# Fitting a minibinder to an Asgard glutaredoxin domain

The starting design is a helical minibinder of 89 residues, set against a glutaredoxin domain-containing protein from the Asgard group.

Target sequence: MKFEDIKIPGEIVNIDGEKQTNDIFVLALSTCQWCNKGKKWLQENSYKYRYIDVDKVPFDDKREFKRAVSKFFNTMVRYPFLIVDGDKFYAGFNIDNWKEMFLE

Starting binder sequence: SLEERIQELIDKYSDVMDILQQKGSEPRFDRLFQRLVALEKKILTQLRRGRNLDRYDQLFNDILAAREAGDDDALEAAVEALIAFAAGQ

The two are predicted to dock like this:
């Protein structure tokens, strides 16, 4: 099973940026302070990334998605949930850990 | 089945953690979130082993009901009850 086999249940927001080496995908909640700090940090450092606000999708779709992500990475979804190149993850926002996930 | 019930309770626990992260700009809920993070492995281990399922179900439902009611004092109290129970296990 590959990460891209998981159905994304809502609108993916694409944010452009000069740093494009990695596929950076953030699972977020729209009112989560650490999610908003992570998004701001990526933007301020010119990373191209995409995100979904999981709290904006229908309840059943949210539960199915969270189950699939949790099964794929063998971990509880915690926000922000950073996914890099569809195969590495970090649960939460920490600048050093996020930078270590990126190839540049 | 027992497996289906355990998965439903894990889902409710996950919903509880979402609620706390949504309210994390308020210091009291950020502190409650961090205290639950410290207990998460213990809670999930009990659920997966089929232990205390009725008690966790009641505790999670009290939190979900307080959130639905928009009553932040009741929400805080319900989360404190979950923390107190889990910490005593």
């Amino acid at each position: 099973m590959k990460f891209e086999d998981i159905k994304i249940p809502g609108e993916i927001v694409n944010i452009d940026g000069e740093k494009q080496t990695n596929d950076i995908f953030v699972l977020a909640l729209s009112t989560c302070q650490w999610c908003n700090k992570g998004k701001k940090w990526l933007q301020e450092n010119s990373y191209k990334y995409r995100y979904i606000d999981v709290d904006k999708v229908p309840f059943d779709d949210k539960r199915e998605f969270k189950r699939a992500v949790s099964k794929f990475f063998n971990t509880m979804v915690r926000y922000p949930f950073l996914i890099v190149d569809g195969d590495k993850f970090y649960a939460g926002f920490n600048i050093d850990n996020w930078k270590e996930m990126f190839l540049e | 089945s027992l497996e289906e019930r355990i998965q439903e309770l894990i889902d409710k626990y996950s919903d509880v953690m979402d609620i706390l992260q949504q309210k994390g700009s308020e210091p009291r809920f950020d502190r409650l979130f961090q205290r639950l993070v410290a207990l998460e492995k213990k809670i999930l281990t009990q659920l997966r082993r089929g232990r205390n399922l009725d008690r966790y179900d009641q505790l999670f439902n009290d939190i979900l009901a307080a959130r639905e009611a928009g009553d932040d004092d009741a929400l805080e109290a319900a989360v404190e009850a979950l923390i107190a129970f889990a910490a005593g296990q």

The binder's first helix lays acidic side chains along the target's Lys62, Arg63, Lys66 and Arg67. The end of that helix and the following loop meet the target's Tyr79, Leu29, Thr31 and Gln33, while the second helix rests against its Met76 and Arg78.

All structures and binding effects here are computed predictions, not experimental measurements. Each step mutates the binder and is compared with the current lead, initially the starting design.

## 1. Lys12Tyr

Problem: Lys12, in the first helix, only grazes the target's Arg63. What does Lys12Tyr do?

Solution: It is predicted to be neutral and is not kept. Tyrosine is just as peripheral, although the binder's Glu40 gains contact with the target's Met76.

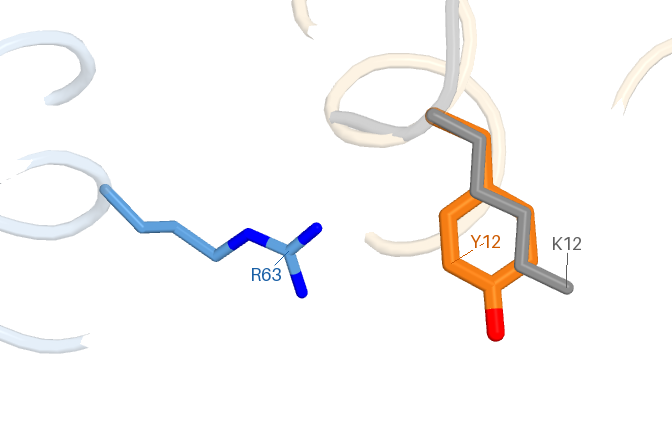
Lys12Tyr near Arg63, with the old side chain gray, the new one orange and target residues blue. Throughout, dashed lines are the polar contacts of just the one model drawn; a bond that most other predictions lack is treated as absent in the text.

## 2. Ser14Phe/Asp15Asn

Problem: In the first helix, Ser14 hydrogen-bonds to the target's Lys66 and Asp15 forms a salt bridge with its Arg63. How does Ser14Phe/Asp15Asn fare?

Solution: The pair is predicted to diminish binding sharply and is dropped. No reliable binding arrangement emerges, so new contacts cannot be described. Added bulk, lost charge or both could be responsible.

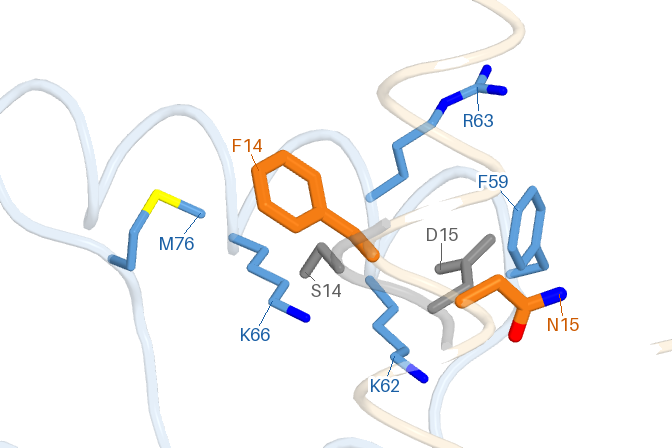
Ser14Phe/Asp15Asn with the target's Phe59, Lys62, Arg63, Lys66 and Met76.

## 3. Asp18Tyr/Phe33Asp

Problem: Asp18, in the first helix, pairs with the target's Lys62 and Lys66; Phe33, in the second, lies against its Arg78. What follows from Asp18Tyr/Phe33Asp?

Solution: This design is predicted to bind much worse and is discarded. Tyr18 touches Leu29 and hydrogen-bonds to Lys62, while Asp33 forms a salt bridge with Arg78. These gains apparently cannot replace the original lysine pairing and aromatic packing, though neither mutation is tested alone.

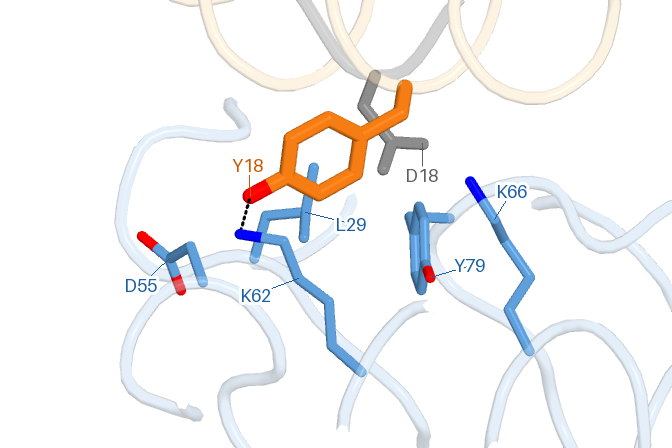
Asp18Tyr with the target's Leu29, Asp55, Lys62, Lys66 and Tyr79.

## 4. Glu68Gln

Problem: Glu68, in the third helix, has no lasting contact with the target. Does Glu68Gln matter?

Solution: The mutation is predicted to be tolerated, without benefit, and is not retained. Glutamine also stays clear of the target, which probably explains the indifference.

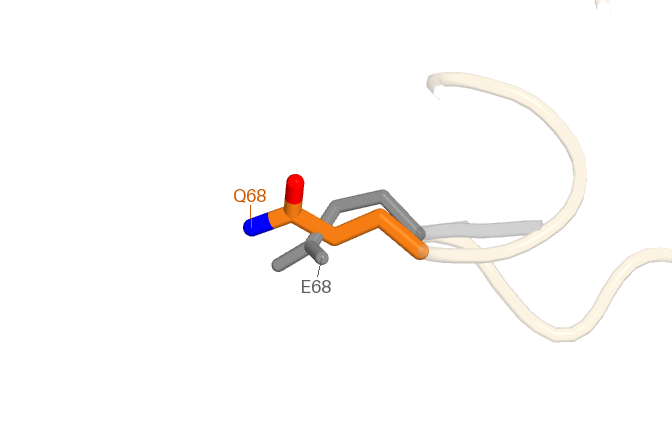
Glu68Gln, with no target residue near enough to draw.

## 5. Gln22Met/Asp30Glu

Problem: Gln22, ending the first helix, touches the target's Leu29 and hydrogen-bonds through its backbone to Thr31. Asp30, in the second helix, makes no persistent contact. What about Gln22Met/Asp30Glu?

Solution: The pair is predicted to boost binding and becomes the current lead. Met22 keeps both contacts and also reaches Asp55, while Glu30 brushes the target's Gln33 and Trp34. A flexible nonpolar chain plausibly suits Leu29, and glutamate reaches farther than aspartate, but their contributions cannot be separated.

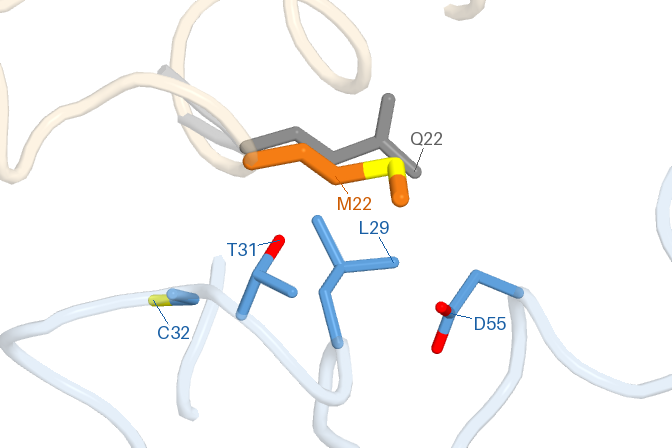
Gln22Met with the target's Leu29, Thr31, Cys32 and Asp55.

## 6. Ser25His/Leu44Trp

Problem: Ser25, in the loop, skims the target's Gln33, and Leu44, in the second helix, nestles against its Met76. What is the effect of Ser25His/Leu44Trp?

Solution: It is predicted to be damaging, so the lead stands. His25 only brushes Thr31 and Gln33, and Trp44 loses steady contact with the target. The large ring may fit poorly beside Met76, although histidine could share the blame.

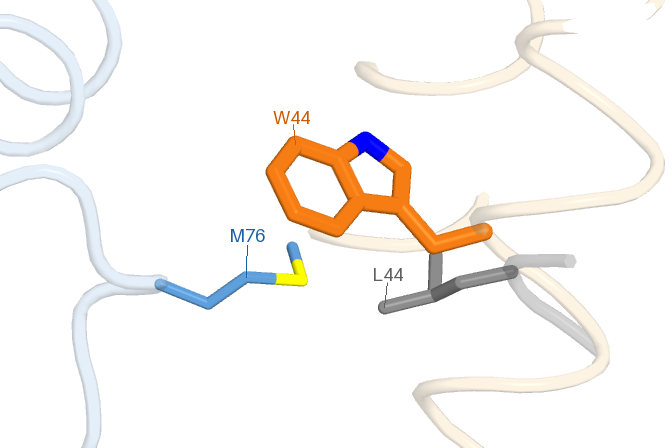
Leu44Trp with the target's Met76.

## 7. Ser14Gln/Met22His

Problem: Ser14 hydrogen-bonds to the target's Lys66, while Met22 contacts its Leu29, Asp55 and Thr31. How does Ser14Gln/Met22His compare?

Solution: Predicted to be strongly deleterious, it is set aside. Gln14 lies against Lys66 and Met76 without the hydrogen bond. His22 engages Thr31 more closely but leaves Leu29 and Asp55. Either loss could explain the decline.

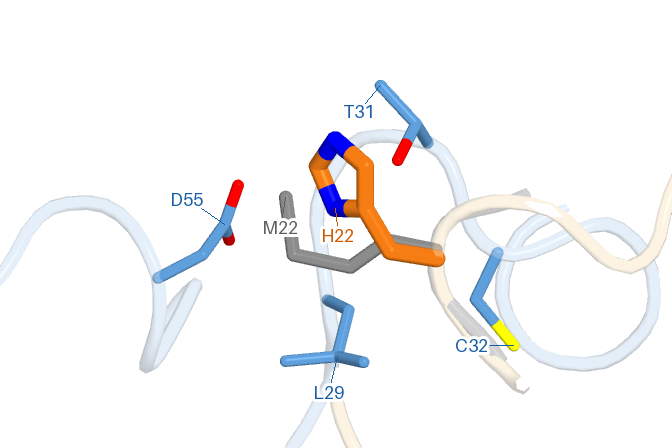
Met22His with the target's Leu29, Thr31, Cys32 and Asp55.

## 8. Lys12Leu/Leu44Ile

Problem: Lys12 sits at the fringe of the target's Arg63, and Leu44 touches its Met76. What comes of Lys12Leu/Leu44Ile?

Solution: The pair is predicted to be neutral and is not adopted. Leu12 remains marginal, and Ile44 preserves the Met76 contact, suggesting that a similarly sized aliphatic group suffices. The binder's Asp15 also meets the target's Phe59, with no evident payoff.

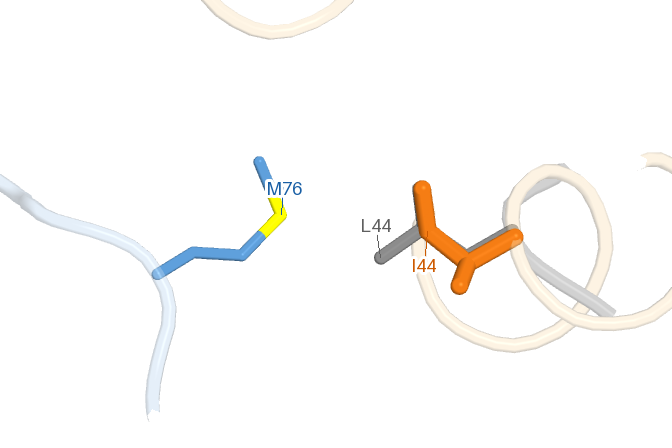
Leu44Ile with the target's Met76.

## 9. Glu30Arg

Problem: Glu30 lightly touches the target's Gln33 and Trp34. What happens when Glu30Arg reverses its charge?

Solution: The variant is predicted to bind worse and is left behind. Arg30 grazes only Gln33, and the binder's Gly24 loses its backbone hydrogen bond to that residue. A long, positive side chain here may unsettle the neighboring loop.

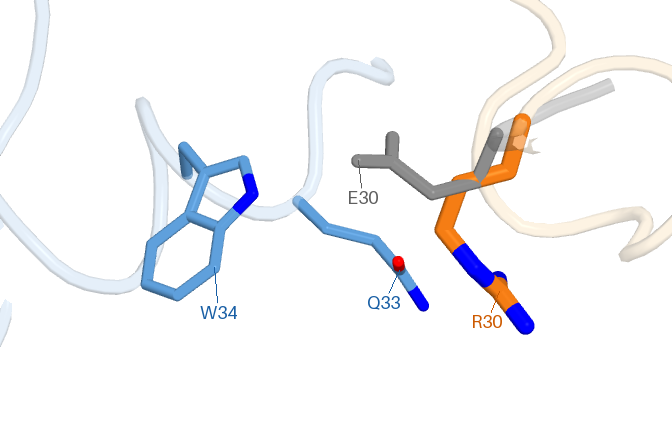
Glu30Arg with the target's Gln33 and Trp34.

## 10. Gly24Ala/Ser25Arg

Problem: In the loop, Gly24 makes a backbone hydrogen bond to the target's Gln33, which Ser25 just reaches. How does Gly24Ala/Ser25Arg affect the complex?

Solution: It is predicted to diminish binding, and the lead is unchanged. Ala24 merely brushes Gln33, and Arg25 skims the target's Asn36. The missing backbone bond is a likely cost, though either mutation might have shifted the loop.

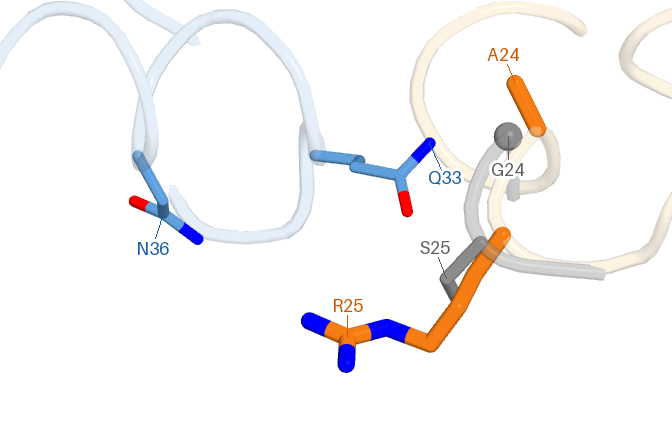
Gly24Ala/Ser25Arg with the target's Gln33 and Asn36.

## 11. Asp11Ser

Problem: In the current lead, Asp11 of the first helix rests on the target's Arg63 and forms a salt bridge with Arg67. What does Asp11Ser change?

Solution: It is predicted to be tolerated, with no advantage, and is not carried forward. Serine still touches Arg63 and hydrogen-bonds to Arg67, so a neutral polar group seems able to stand in for the acid.

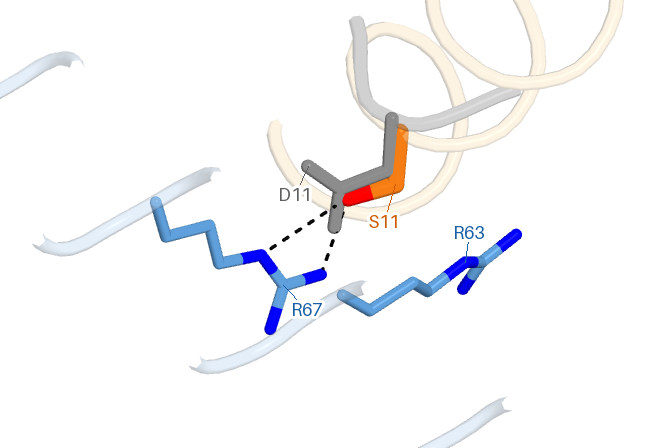
Asp11Ser with the target's Arg63 and Arg67.

## 12. Asp11Lys/Tyr13Phe

Problem: Asp11 engages the target's Arg63 and Arg67, and nearby Tyr13 leans on its Met76. Where does Asp11Lys/Tyr13Phe leave the design?

Solution: The pair is predicted to be highly damaging and is rejected. Lys11 brings positive charge close to Arg67, Phe13 loses Met76, and the binder's Val37 replaces its Met17 against Arg78. Repulsion is a plausible cause, but removing the tyrosine hydroxyl may also matter.

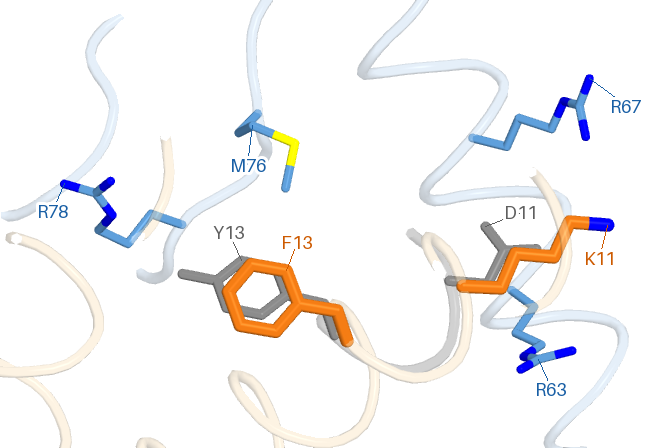
Asp11Lys/Tyr13Phe with the target's Arg63, Arg67, Met76 and Arg78.

## 13. Gly24Asn

Problem: Gly24 holds the target's Gln33 through its backbone alone. What does adding a side chain with Gly24Asn do?

Solution: The mutation is predicted to be advantageous, and this design becomes the current lead. Asn24 keeps the backbone bond, hydrogen-bonds to the backbone of Gln33 and touches Cys32. The binder's Glu30 now hydrogen-bonds to Trp34, and Asp15 meets Phe59. Asparagine tolerates many of the turns that glycine adopts, so it probably adds contacts without distorting the loop.

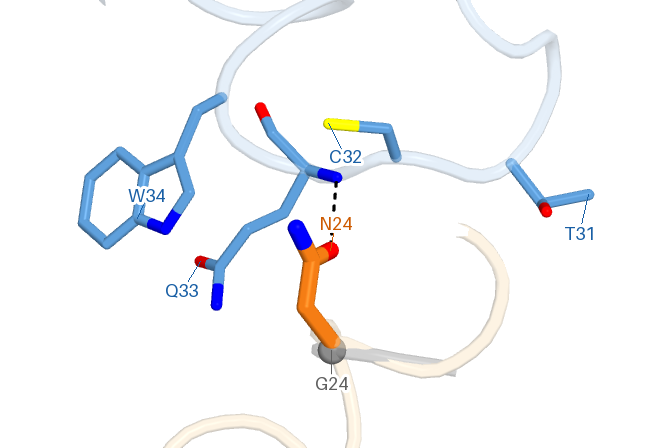
Gly24Asn with the target's Thr31, Cys32, Gln33 and Trp34.

## 14. Asn24Leu

Problem: Asn24 sits against the target's Cys32 and hydrogen-bonds with Gln33. How does the similarly sized, nonpolar replacement Asn24Leu perform?

Solution: It is predicted to bind far worse, so asparagine stays. Leu24 only grazes Trp34, the bonds to Gln33 disappear, and Glu30 loses its bond to Trp34. Size alone seems insufficient: leucine's side chain offers the target's backbone no polar partner.

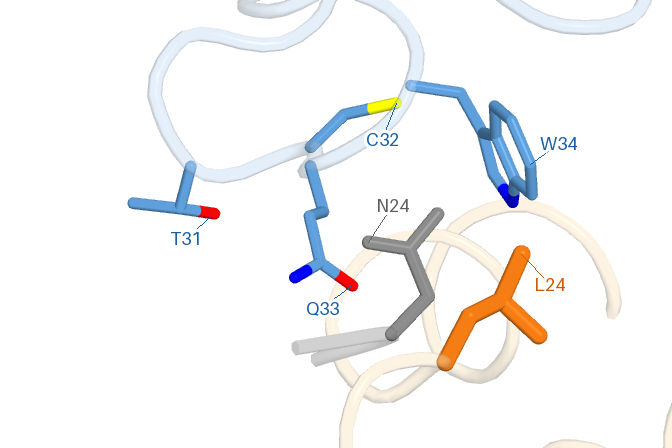
Asn24Leu with the target's Thr31, Cys32, Gln33 and Trp34.

## 15. Asn24Glu

Problem: Asn24 uses both backbone and side chain to engage the target's Cys32 and Gln33. What results from the longer, acidic substitution Asn24Glu?

Solution: The change is predicted to be severely deleterious and is not kept. Glu24 touches Cys32 and Gln33 and hydrogen-bonds to the backbone at Gln33 and Trp34, so the contacts do not readily explain so large a drop. Its own backbone bond and the Glu30 link to Trp34 are gone, however, and burying a charge may be costly.

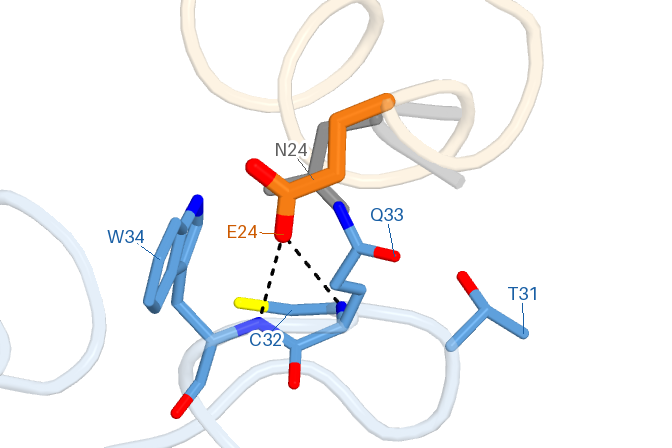
Asn24Glu with the target's Thr31, Cys32, Gln33 and Trp34.

## 16. Ser14Val/Glu40Arg

Problem: Ser14 hydrogen-bonds to the target's Lys66, and Glu40, in the second helix, forms a salt bridge with its Arg78. What does Ser14Val/Glu40Arg bring?

Solution: The pair is predicted to diminish binding and is passed over. Val14 only skims Lys66 and Met76, and Arg40 lies against Met76 without pairing with Arg78. The binder's Asp18 also loses Lys62, and its Leu44 loses Met76. Weakened charge pairing probably contributes, though neither mutation can be singled out.

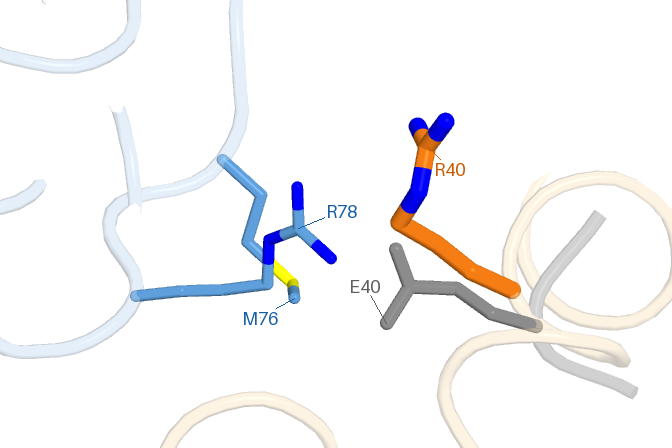
Glu40Arg with the target's Met76 and Arg78.

## What this target wants

The best design carries Gln22Met, Gly24Asn and Asp30Glu. It is predicted to bind much better than the starting design, with a confidently modelled interface.

Final binder sequence: SLEERIQELIDKYSDVMDILQMKNSEPRFERLFQRLVALEKKILTQLRRGRNLDRYDQLFNDILAAREAGDDDALEAAVEALIAFAAGQ

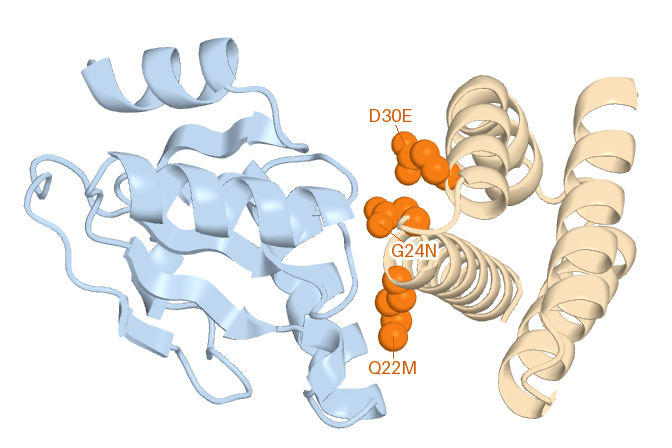
The final complex, with the target pale blue, the binder pale orange and side chains that differ from the start as orange spheres.

The predictions favor acids facing the target's basic residues: binder Asp15 at Arg63, Asp18 at Lys62 and Lys66, and Glu40 at Arg78. Position 11 accepts aspartate or serine, and position 14 appears to prefer a small hydrogen-bonding serine. They also favor retaining the binder's packing residues: Tyr13 and leucine or isoleucine at 44 against Met76, Phe33 against Arg78, and Met22 against Leu29. Much of this evidence comes from paired mutations, and binder Gln7, Met17 and Gln21 make contacts but remain untested.

The clearest predicted preference is for a short, neutral amide, Asn24, beside the target's Cys32 and Gln33, with binder Glu30 reaching Trp34. Positions 12 and 68 seem permissive. The predictions argue against leucine or glutamate at 24 and arginine at 30 and, less directly, against positive charge at 11 or 40, larger side chains at 14 and tryptophan at 44.